Nanobody mutations at the surface of a bacterial GIY-YIG domain

The target was a GIY-YIG domain-containing protein from Bacteria, and the binder was a nanobody, a single antibody domain. The surface it covered joined three kinds of structure: a strand offering both backbone and side chains, a loop with a histidine and a proline, and helices lined with aromatic, greasy and positively charged residues. The structures, and every binding effect described here, were computed; nothing was measured in a laboratory.

Target sequence: MFFVYILQSVRRKRFYIGVSANVGKRLQEHNAGYTKSTKPYRPWRLIYSEAHPSKTKASKREWHLKHPAGYLEKRSIIEQYAQ

Starting binder sequence: QVQLQESGGGLVMTGGSLRLSCAVSGRTDYLQELAWFRQAPGKEREFVSGMIVSSGSTYSADSVKDRFTISRDKTKNTVYLQMNSLKPEDTAVYYCAAHYAEDEDDSYGLTFNLYWGQGTQVTVSS

In silico complex, binder last:
């Protein structure tokens, strides 16, 4: 199982989308500063995840949400789950 | 400040063609993607076609992929939507949209807001 996940920055108005087989471990890595793009906006919390049966399917979903094609859907998910 | 200005809308018969233009001004750094959206009366705005600026790669919604083509004239900083084989279902206000990264390190991983134009009306009559 691979997960498409969305993180929300605790201190900033920022969200991050990624893919992982282990979201809990990946979140710990983000908060430890191992990812350049997310490091300045720490700490992060997980607000949304969805399961996919393969890395290929999860990656296609991630791509969709990261591009204008999925923009309105991404905004809807964020509006529903942001804390 | 980013400005997007659409033009080229109008009335066209079923089966006809139309080319929309979008002039992009204000800033050119960190531009990631350009896209067209549309909104029909009583419906939500929907994605039509997009272009990744760095590679020139394009993609379109399934409903238009064989009929609409997005393109760009880099020298005029203008993006186009060529619409062929138009149907009454294509009647909508068409919006140009742009995605800018916040800085050099702001990849697609971080979420973004789109800049929008004011829209141009396309009406397809039978």
């Amino acid at each position: 199982m691979f997960f498409v996940y969305i993180l929300q920055s605790v201190r900033r108005k920022r969200f991050y989308i990624g893919v992982s087989a282990n979201v809990g471990k990946r979140l710990q890595e983000h908060n430890a500063g191992y990812t350049k793009s997310t490091k300045p906006y720490r700490p992060w919390r997980l607000i949304y995840s969805e399961a996919h049966p393969s890395k290929t399917k999860a990656s296609k979903r991630e791509w969709h949400l990261k591009h204008p094609a999925g923009y309105l859907e991404k905004r809807s998910i964020i509006e529903q789950y942001a804390q | 400040q980013v400005q997007l200005q659409e033009s080229g809308g109008g009335l066209v018969m079923t089966g006809g063609s139309l080319r929309l233009s979008c002039a992009v001004s204000g800033r050119t750094d960190y531009l990631q993607e350009l896209a067209w959206f549309r909104q029909a009366p009583g419906k939500e705005r929907e994605f039509v076609s997009g272009m990744i600026v760095s590679s020139g790669s394009t993609y379109s919604a399934d409903s238009v992929k064989d009929r609409f083509t997005i393109s760009r004239d880099k020298t005029k900083n203008t993006v186009y939507l060529q619409m062929n084989s138009l149907k009454p279902e294509d009647t909508a206000v068409y919006y140009c949209a742009a995605h800018y990264a916040e800085d050099e390190d702001d990849s697609y991983g971080l979420t973004f807001n789109l800049y929008w134009g004011q829209g141009t009306q396309v009406t397809v009559s039978s």

Residues are numbered sequentially along each chain, not by an antibody scheme. In the starting model, the binder's CDR3 did most of the work. Its G109 and T111 paired through their backbones with target I17 and F15, L110 sat among target Y16, Y41 and W44, and Y108 and F112 lay against target K66 and H67. Binder E33, in CDR1, hydrogen-bonded to target H67, while framework residues F37, R45 and F47 covered target P68, A69 and L72. Each trial below changed the best design so far, called the parent.

Trial 1. The mutation L110->F, in CDR3, ranked about the same as the parent, which was kept. L110 had packed against target Y16, Y41 and W44; F110 turned to target K13 instead. The backbone bond from G109 to target I17 and the salt bridge from D105 to target K36 also disappeared. Both side chains are nonpolar, which may be why the exchange was tolerated, but the contacts alone would have suggested a loss.

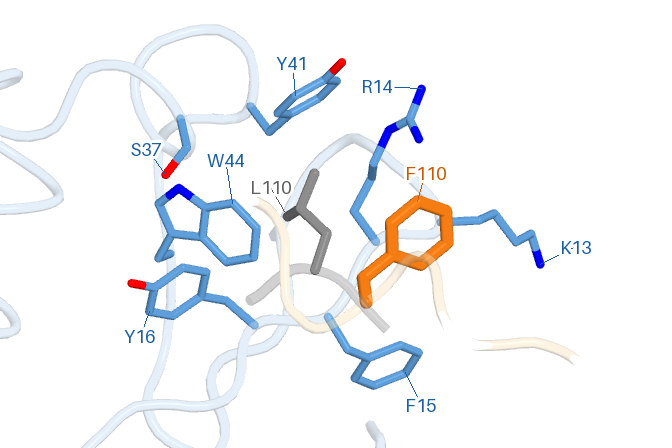
Close-up of L110->F, with the old side chain gray, the new one orange and target residues including K13, Y16, Y41 and W44 blue. Here and below, any dashes link polar atoms that lie close in one sampled model; the discussion ignores those that don't recur across predictions.

Trial 2. E33->R + T111->M, in CDR1 and CDR3, ranked worse, so the parent stayed. R33 kept E33's contacts with target H67 and P68. At 111, threonine had bonded to target F15 through both backbone and side chain and packed on F15, I17 and K74; methionine lost both bonds and only grazed R14 and K74. The lost backbone pairing probably hurt, though the charge reversal at 33 cannot be excluded.

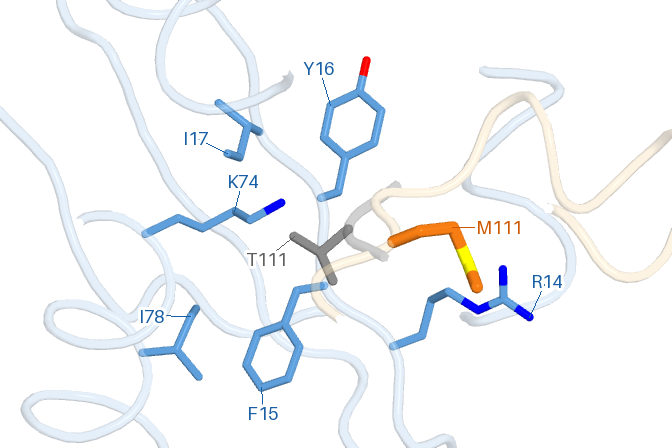
Close-up of T111->M, with target R14, F15, Y16, I17, K74 and I78.

Trial 3. With Y59->M + L114->I, in CDR2 and CDR3, the design ranked worse and was set aside. Y59 had packed on target W63 and A69; M59 touched W63, H67 and P68. I114 still lay on target Y71 but lost the bond that L114's backbone had made to it. The whole binder also shifted, and E33 exchanged its bond to target H67 for one to Y71. With so much moving together, the drop cannot be pinned on either mutation.

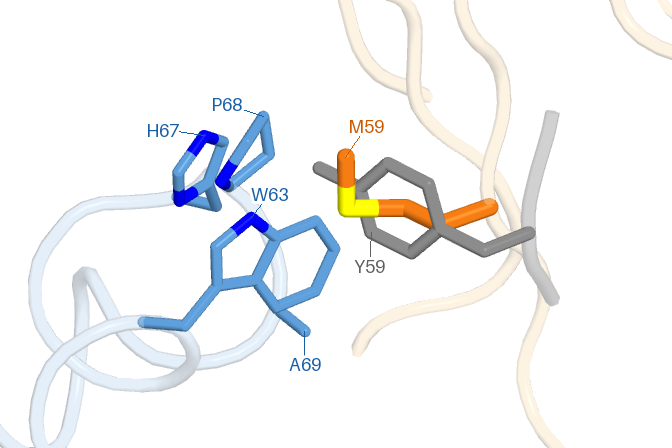
Close-up of Y59->M, with target W63, H67, P68 and A69.

Trial 4. L110->I returned to the CDR3 position of trial 1, and again the ranking was about the same; the parent was unchanged. I110 left target Y41 and W44 but kept Y16 and added F15 and I17. The G109 backbone bond, the D105 salt bridge and Y108's packing on target K66 were lost. Isoleucine, like phenylalanine, is nonpolar, so the position may accept various greasy side chains.

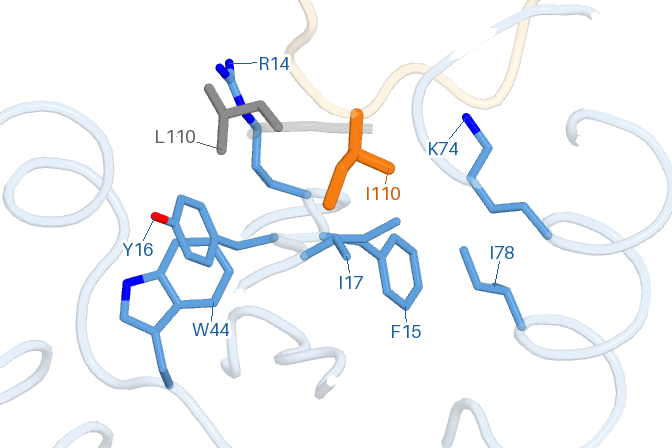
Close-up of L110->I, with target residues including F15, Y16, I17 and W44.

Trial 5. Y108->K + L114->N, both in CDR3, ranked far worse, and neither was carried forward. Y108 had packed on target K66 and H67; K108 merely brushed R14. N114 lost the backbone bond to target Y71 and most of the packing there, and the binder shifted. A plausible reason is that lysine added positive charge beside a positively charged surface while asparagine replaced a greasy side chain with a polar one. Their shares cannot be separated.

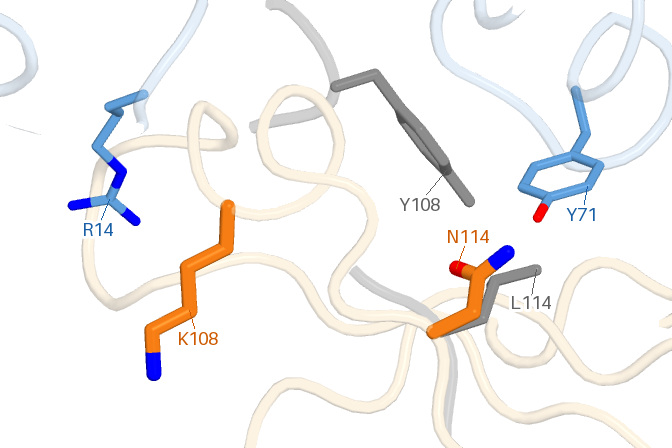
Close-up of Y108->K + L114->N, the old binder laid onto the new pose, with target R14 and Y71.

Trial 6. Y59->D + Y108->V, in CDR2 and CDR3, also ranked far worse, leaving the parent in place. D59 lost the packing on target W63 and had only slight contact with A69. V108 moved from target K66 and H67 to S37, and the D105 salt bridge to K36 vanished. Both mutations removed an aromatic ring from the interface, which probably contributed, but the pair does not show which loss mattered more.

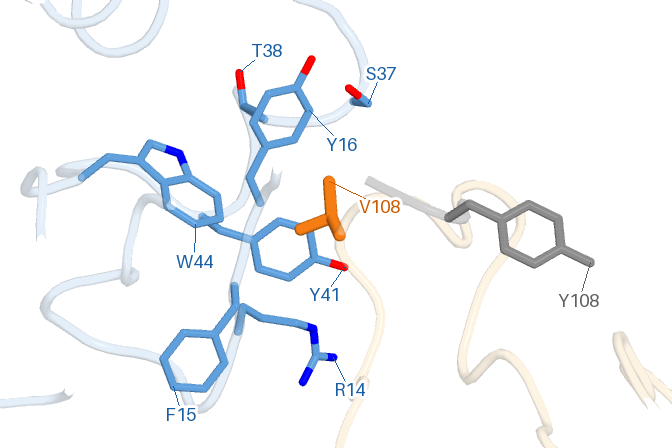
Close-up of Y108->V, the old binder laid onto the new pose, with target residues including R14, S37, Y41 and W44.

Trial 7. For E33->Q + F112->D, in CDR1 and CDR3, the ranking was worse, and the parent was retained. Q33 preserved the hydrogen bond to target H67 and the packing on H67 and P68. F112 had lain across target K66, H67 and Y71, whereas D112 had only a faint contact with F15. A small, charged side chain may be a poor substitute for phenylalanine here, although the simultaneous change at 33 leaves that unproven.

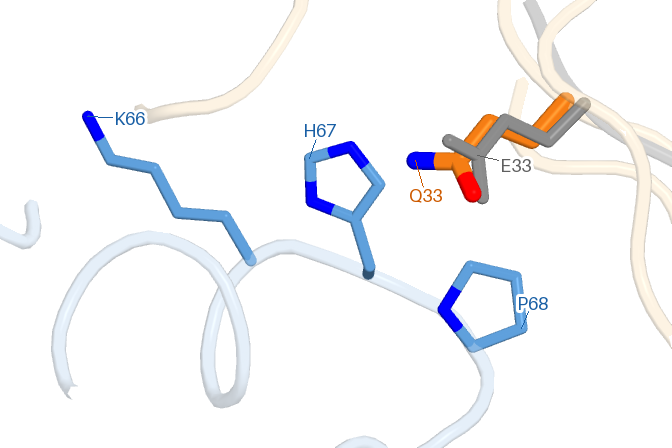
Close-up of E33->Q, with target K66, H67 and P68.

Trial 8. N113->R + L114->V, neighbors in CDR3, ranked worse and went no further. N113 had only lightly met target Y71, and R113 found no lasting partner. V114 kept packing on Y71 but, like I114 earlier, lost the backbone bond. The binder shifted, and the backbone bonds from G109 to target I17 and from T111 to F15 broke. That lost pairing fits the drop, but does not say which mutation caused it.

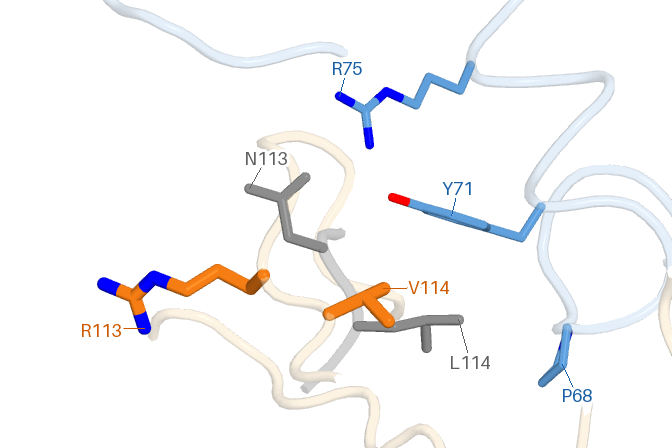
Close-up of N113->R + L114->V, with target P68, Y71 and R75.

Trial 9. F112->H, in CDR3, ranked about the same as the parent, which therefore remained the starting design. Phenylalanine's packing on target K66, H67 and Y71 gave way to light contact with R14 and Y71. The contacts do not explain why this cost so little. Histidine does retain an aromatic ring, unlike the aspartate of trial 7, and that may have helped.

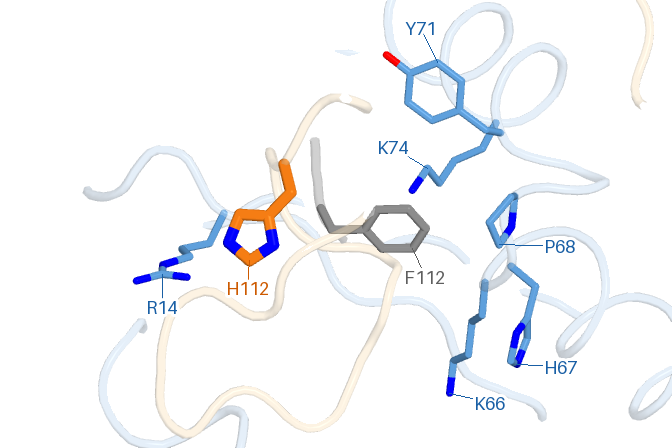
Close-up of F112->H, with target residues including R14, K66, H67 and Y71.

Trial 10. D105->E + T111->V, both in CDR3, left the ranking about the same, and the parent stood. E105 lost the salt bridge that D105 had made with target K36. V111 lost threonine's side-chain bond to the backbone of target F15, yet held the backbone pairing there, kept its packing on F15, I17 and K74, and added I78. Gains and losses may have balanced, but this pair could not show it.

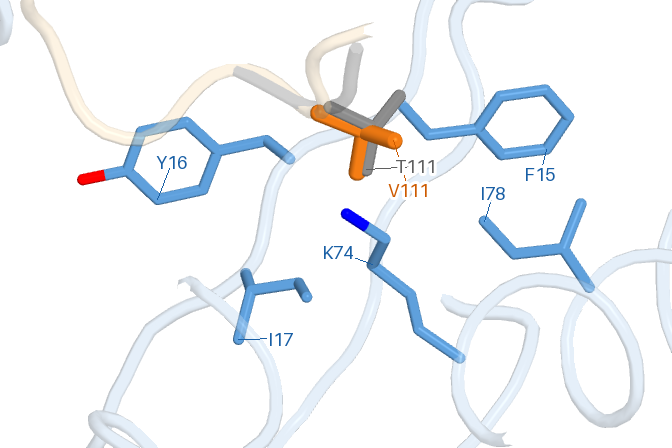
Close-up of T111->V, with target F15, Y16, I17, K74 and I78.

Trial 11. E102->I, in CDR3, brought no real change in ranking and was not adopted. E102 had packed on target R14 and formed a salt bridge with it; I102 had no steady contact. D105's salt bridge to target K36 was lost too. The result suggests that these charge pairs added little to the predicted binding of this parent.

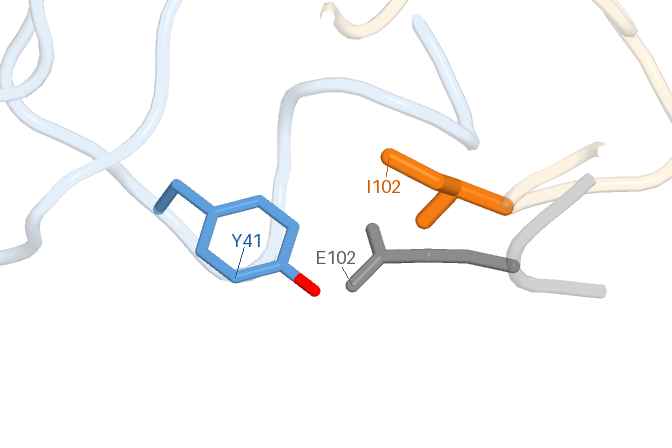
Close-up of E102->I, the old binder laid onto the new pose, with target Y41.

Trial 12. Y108->H + F112->L, in CDR3, came out level with the parent, which was kept. H108 had only slight contact with target K66. L112 left K66, H67 and Y71 for K74, R75 and I78. Backbone bonds were rearranged: those of G109 and T111 were lost, while L110 gained one to target F15. The new greasy packing may have offset the losses, but the two mutations cannot be judged separately.

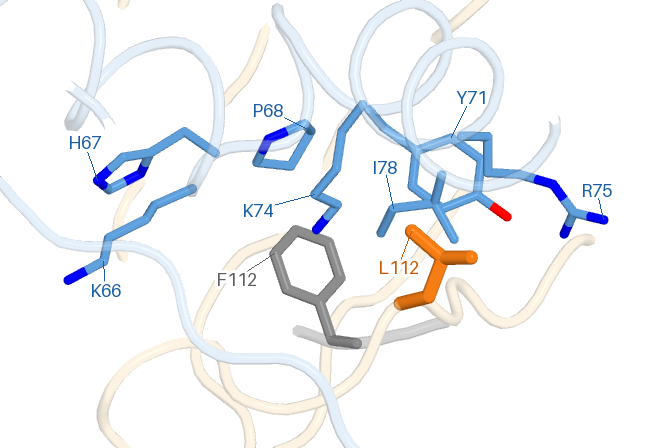
Close-up of F112->L, with target residues including K66, H67, Y71, K74, R75 and I78.

Trial 13. T111->V, now alone, ranked better and became the new parent. As in trial 10, the side-chain bond to target F15 was lost, the backbone pairing stayed, and packing extended to I78. Nonpolar valine probably suited target I17 and I78 better than threonine did. Since the same mutation brought no gain alongside D105->E, that glutamate likely cancelled the benefit.

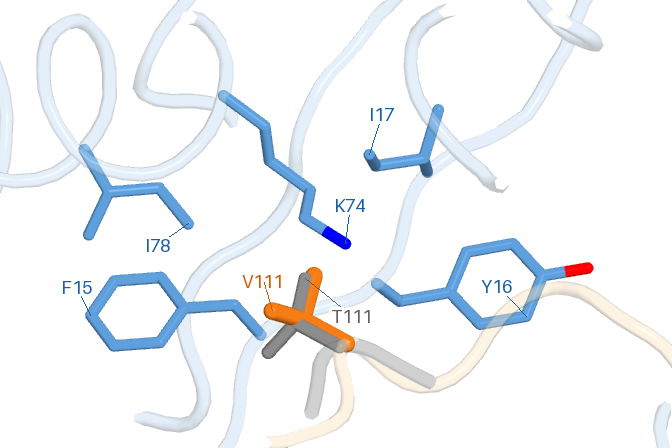
Close-up of T111->V, with target F15, Y16, I17, K74 and I78.

Trial 14. D103->N + S107->D, both in CDR3 and added to V111, ranked better, and both were carried forward. Neither original residue had a steady contact. N103 still had none, but D107 formed a hydrogen bond to target Y16. That new bond is a likely source of the gain, although a contribution from N103 cannot be ruled out.

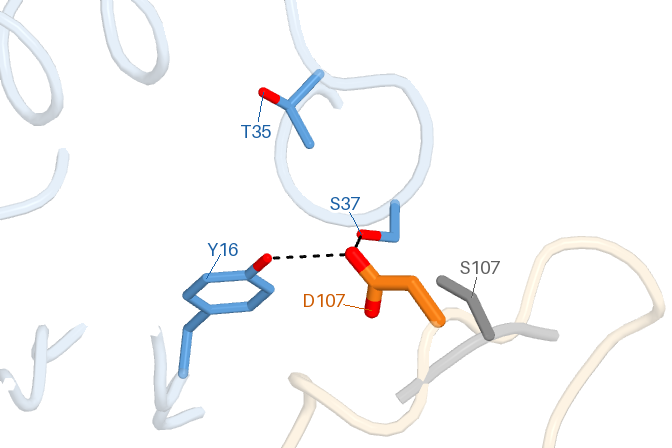
Close-up of S107->D, with target Y16, T35 and S37.

Trial 15. D107->W + Y108->E, in CDR3, ranked far worse, so the parent from trial 14 was kept. W107 lost the bond to target Y16 and found no steady contact. E108 gave up Y108's packing on K66 and H67, settling on S37 with a backbone bond to it. The salt bridge from E102 to target R14 also went. Losing both the polar contact at 107 and the aromatic one at 108 fits the fall, without dividing the blame.

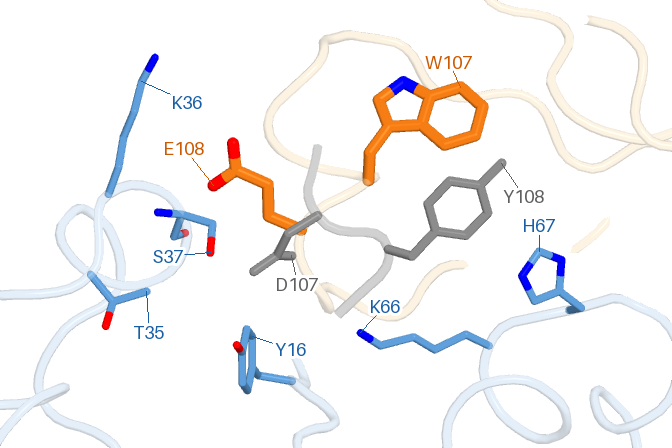
Close-up of D107->W + Y108->E, with target residues including Y16, S37, K66 and H67.

Trial 16. H99->M + F112->H, both in CDR3, ranked better and replaced the parent. H99 had lacked a steady contact; M99 packed on target P68. H112 again traded phenylalanine's packing for light contact with R14 and Y71. Because F112->H alone had changed little in trial 9, the greasy contact from M99 probably supplied the gain, though the parent was different by then.

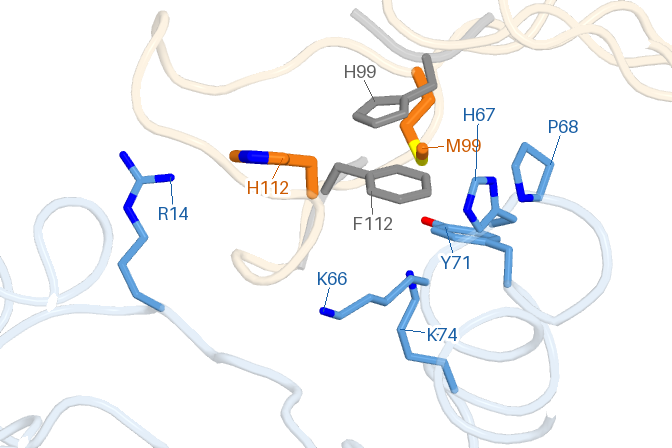
Close-up of H99->M + F112->H, with target residues including R14, H67, P68 and Y71.

The design from trial 16 was the best overall. It carried H99->M, D103->N, S107->D, T111->V and F112->H, and ranked far better than the starting design, with a confidently predicted interface.

Final binder sequence: QVQLQESGGGLVMTGGSLRLSCAVSGRTDYLQELAWFRQAPGKEREFVSGMIVSSGSTYSADSVKDRFTISRDKTKNTVYLQMNSLKPEDTAVYYCAAMYAENEDDDYGLVHNLYWGQGTQVTVSS

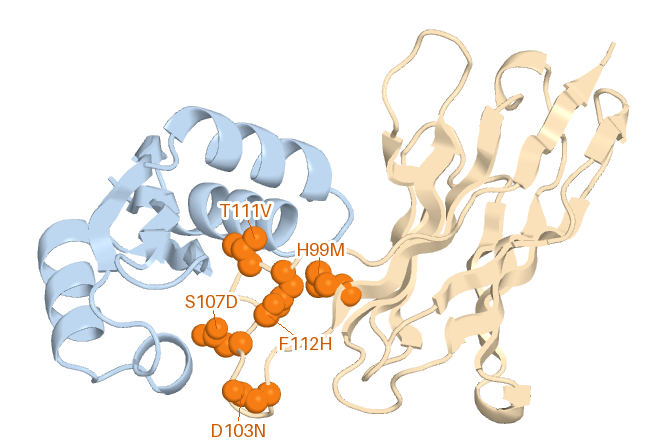
The whole final complex, target pale blue and binder pale orange, with side chains that differ from the start shown as orange spheres.

What this target wants from a binder, as far as the predictions go, is a CDR3 that pairs with its strand and fills the greasy spots around it. At 111, they favor valine, which keeps the backbone bond to target F15 and packs toward I17 and I78; methionine lost that pairing in a design that ranked worse. At 110, leucine, isoleucine and phenylalanine ranked alike, so a nonpolar side chain appears sufficient.

At 108, tyrosine against target K66 and H67 is the safest choice. Lysine, valine and glutamate each appeared in designs that ranked far worse, always with a second mutation, while histidine was tolerated alongside L112. At 114, leucine is favored: isoleucine, valine and asparagine all lost the backbone bond to target Y71, again in paired trials. At 59, tyrosine against W63 is best kept, with aspartate the more doubtful replacement.

Near target P68, the predictions favor methionine at 99, and near Y16 an aspartate at 107, each with the caution that it arrived with a partner. Position 112 is permissive toward histidine and perhaps leucine, but aspartate looks risky. Salt bridges to target R14 and K36 seem less important than they look, yet D105 is better left alone than lengthened to glutamate. Above all, the predictions warn against giving up backbone pairing or aromatic packing for a side chain that finds no steady partner.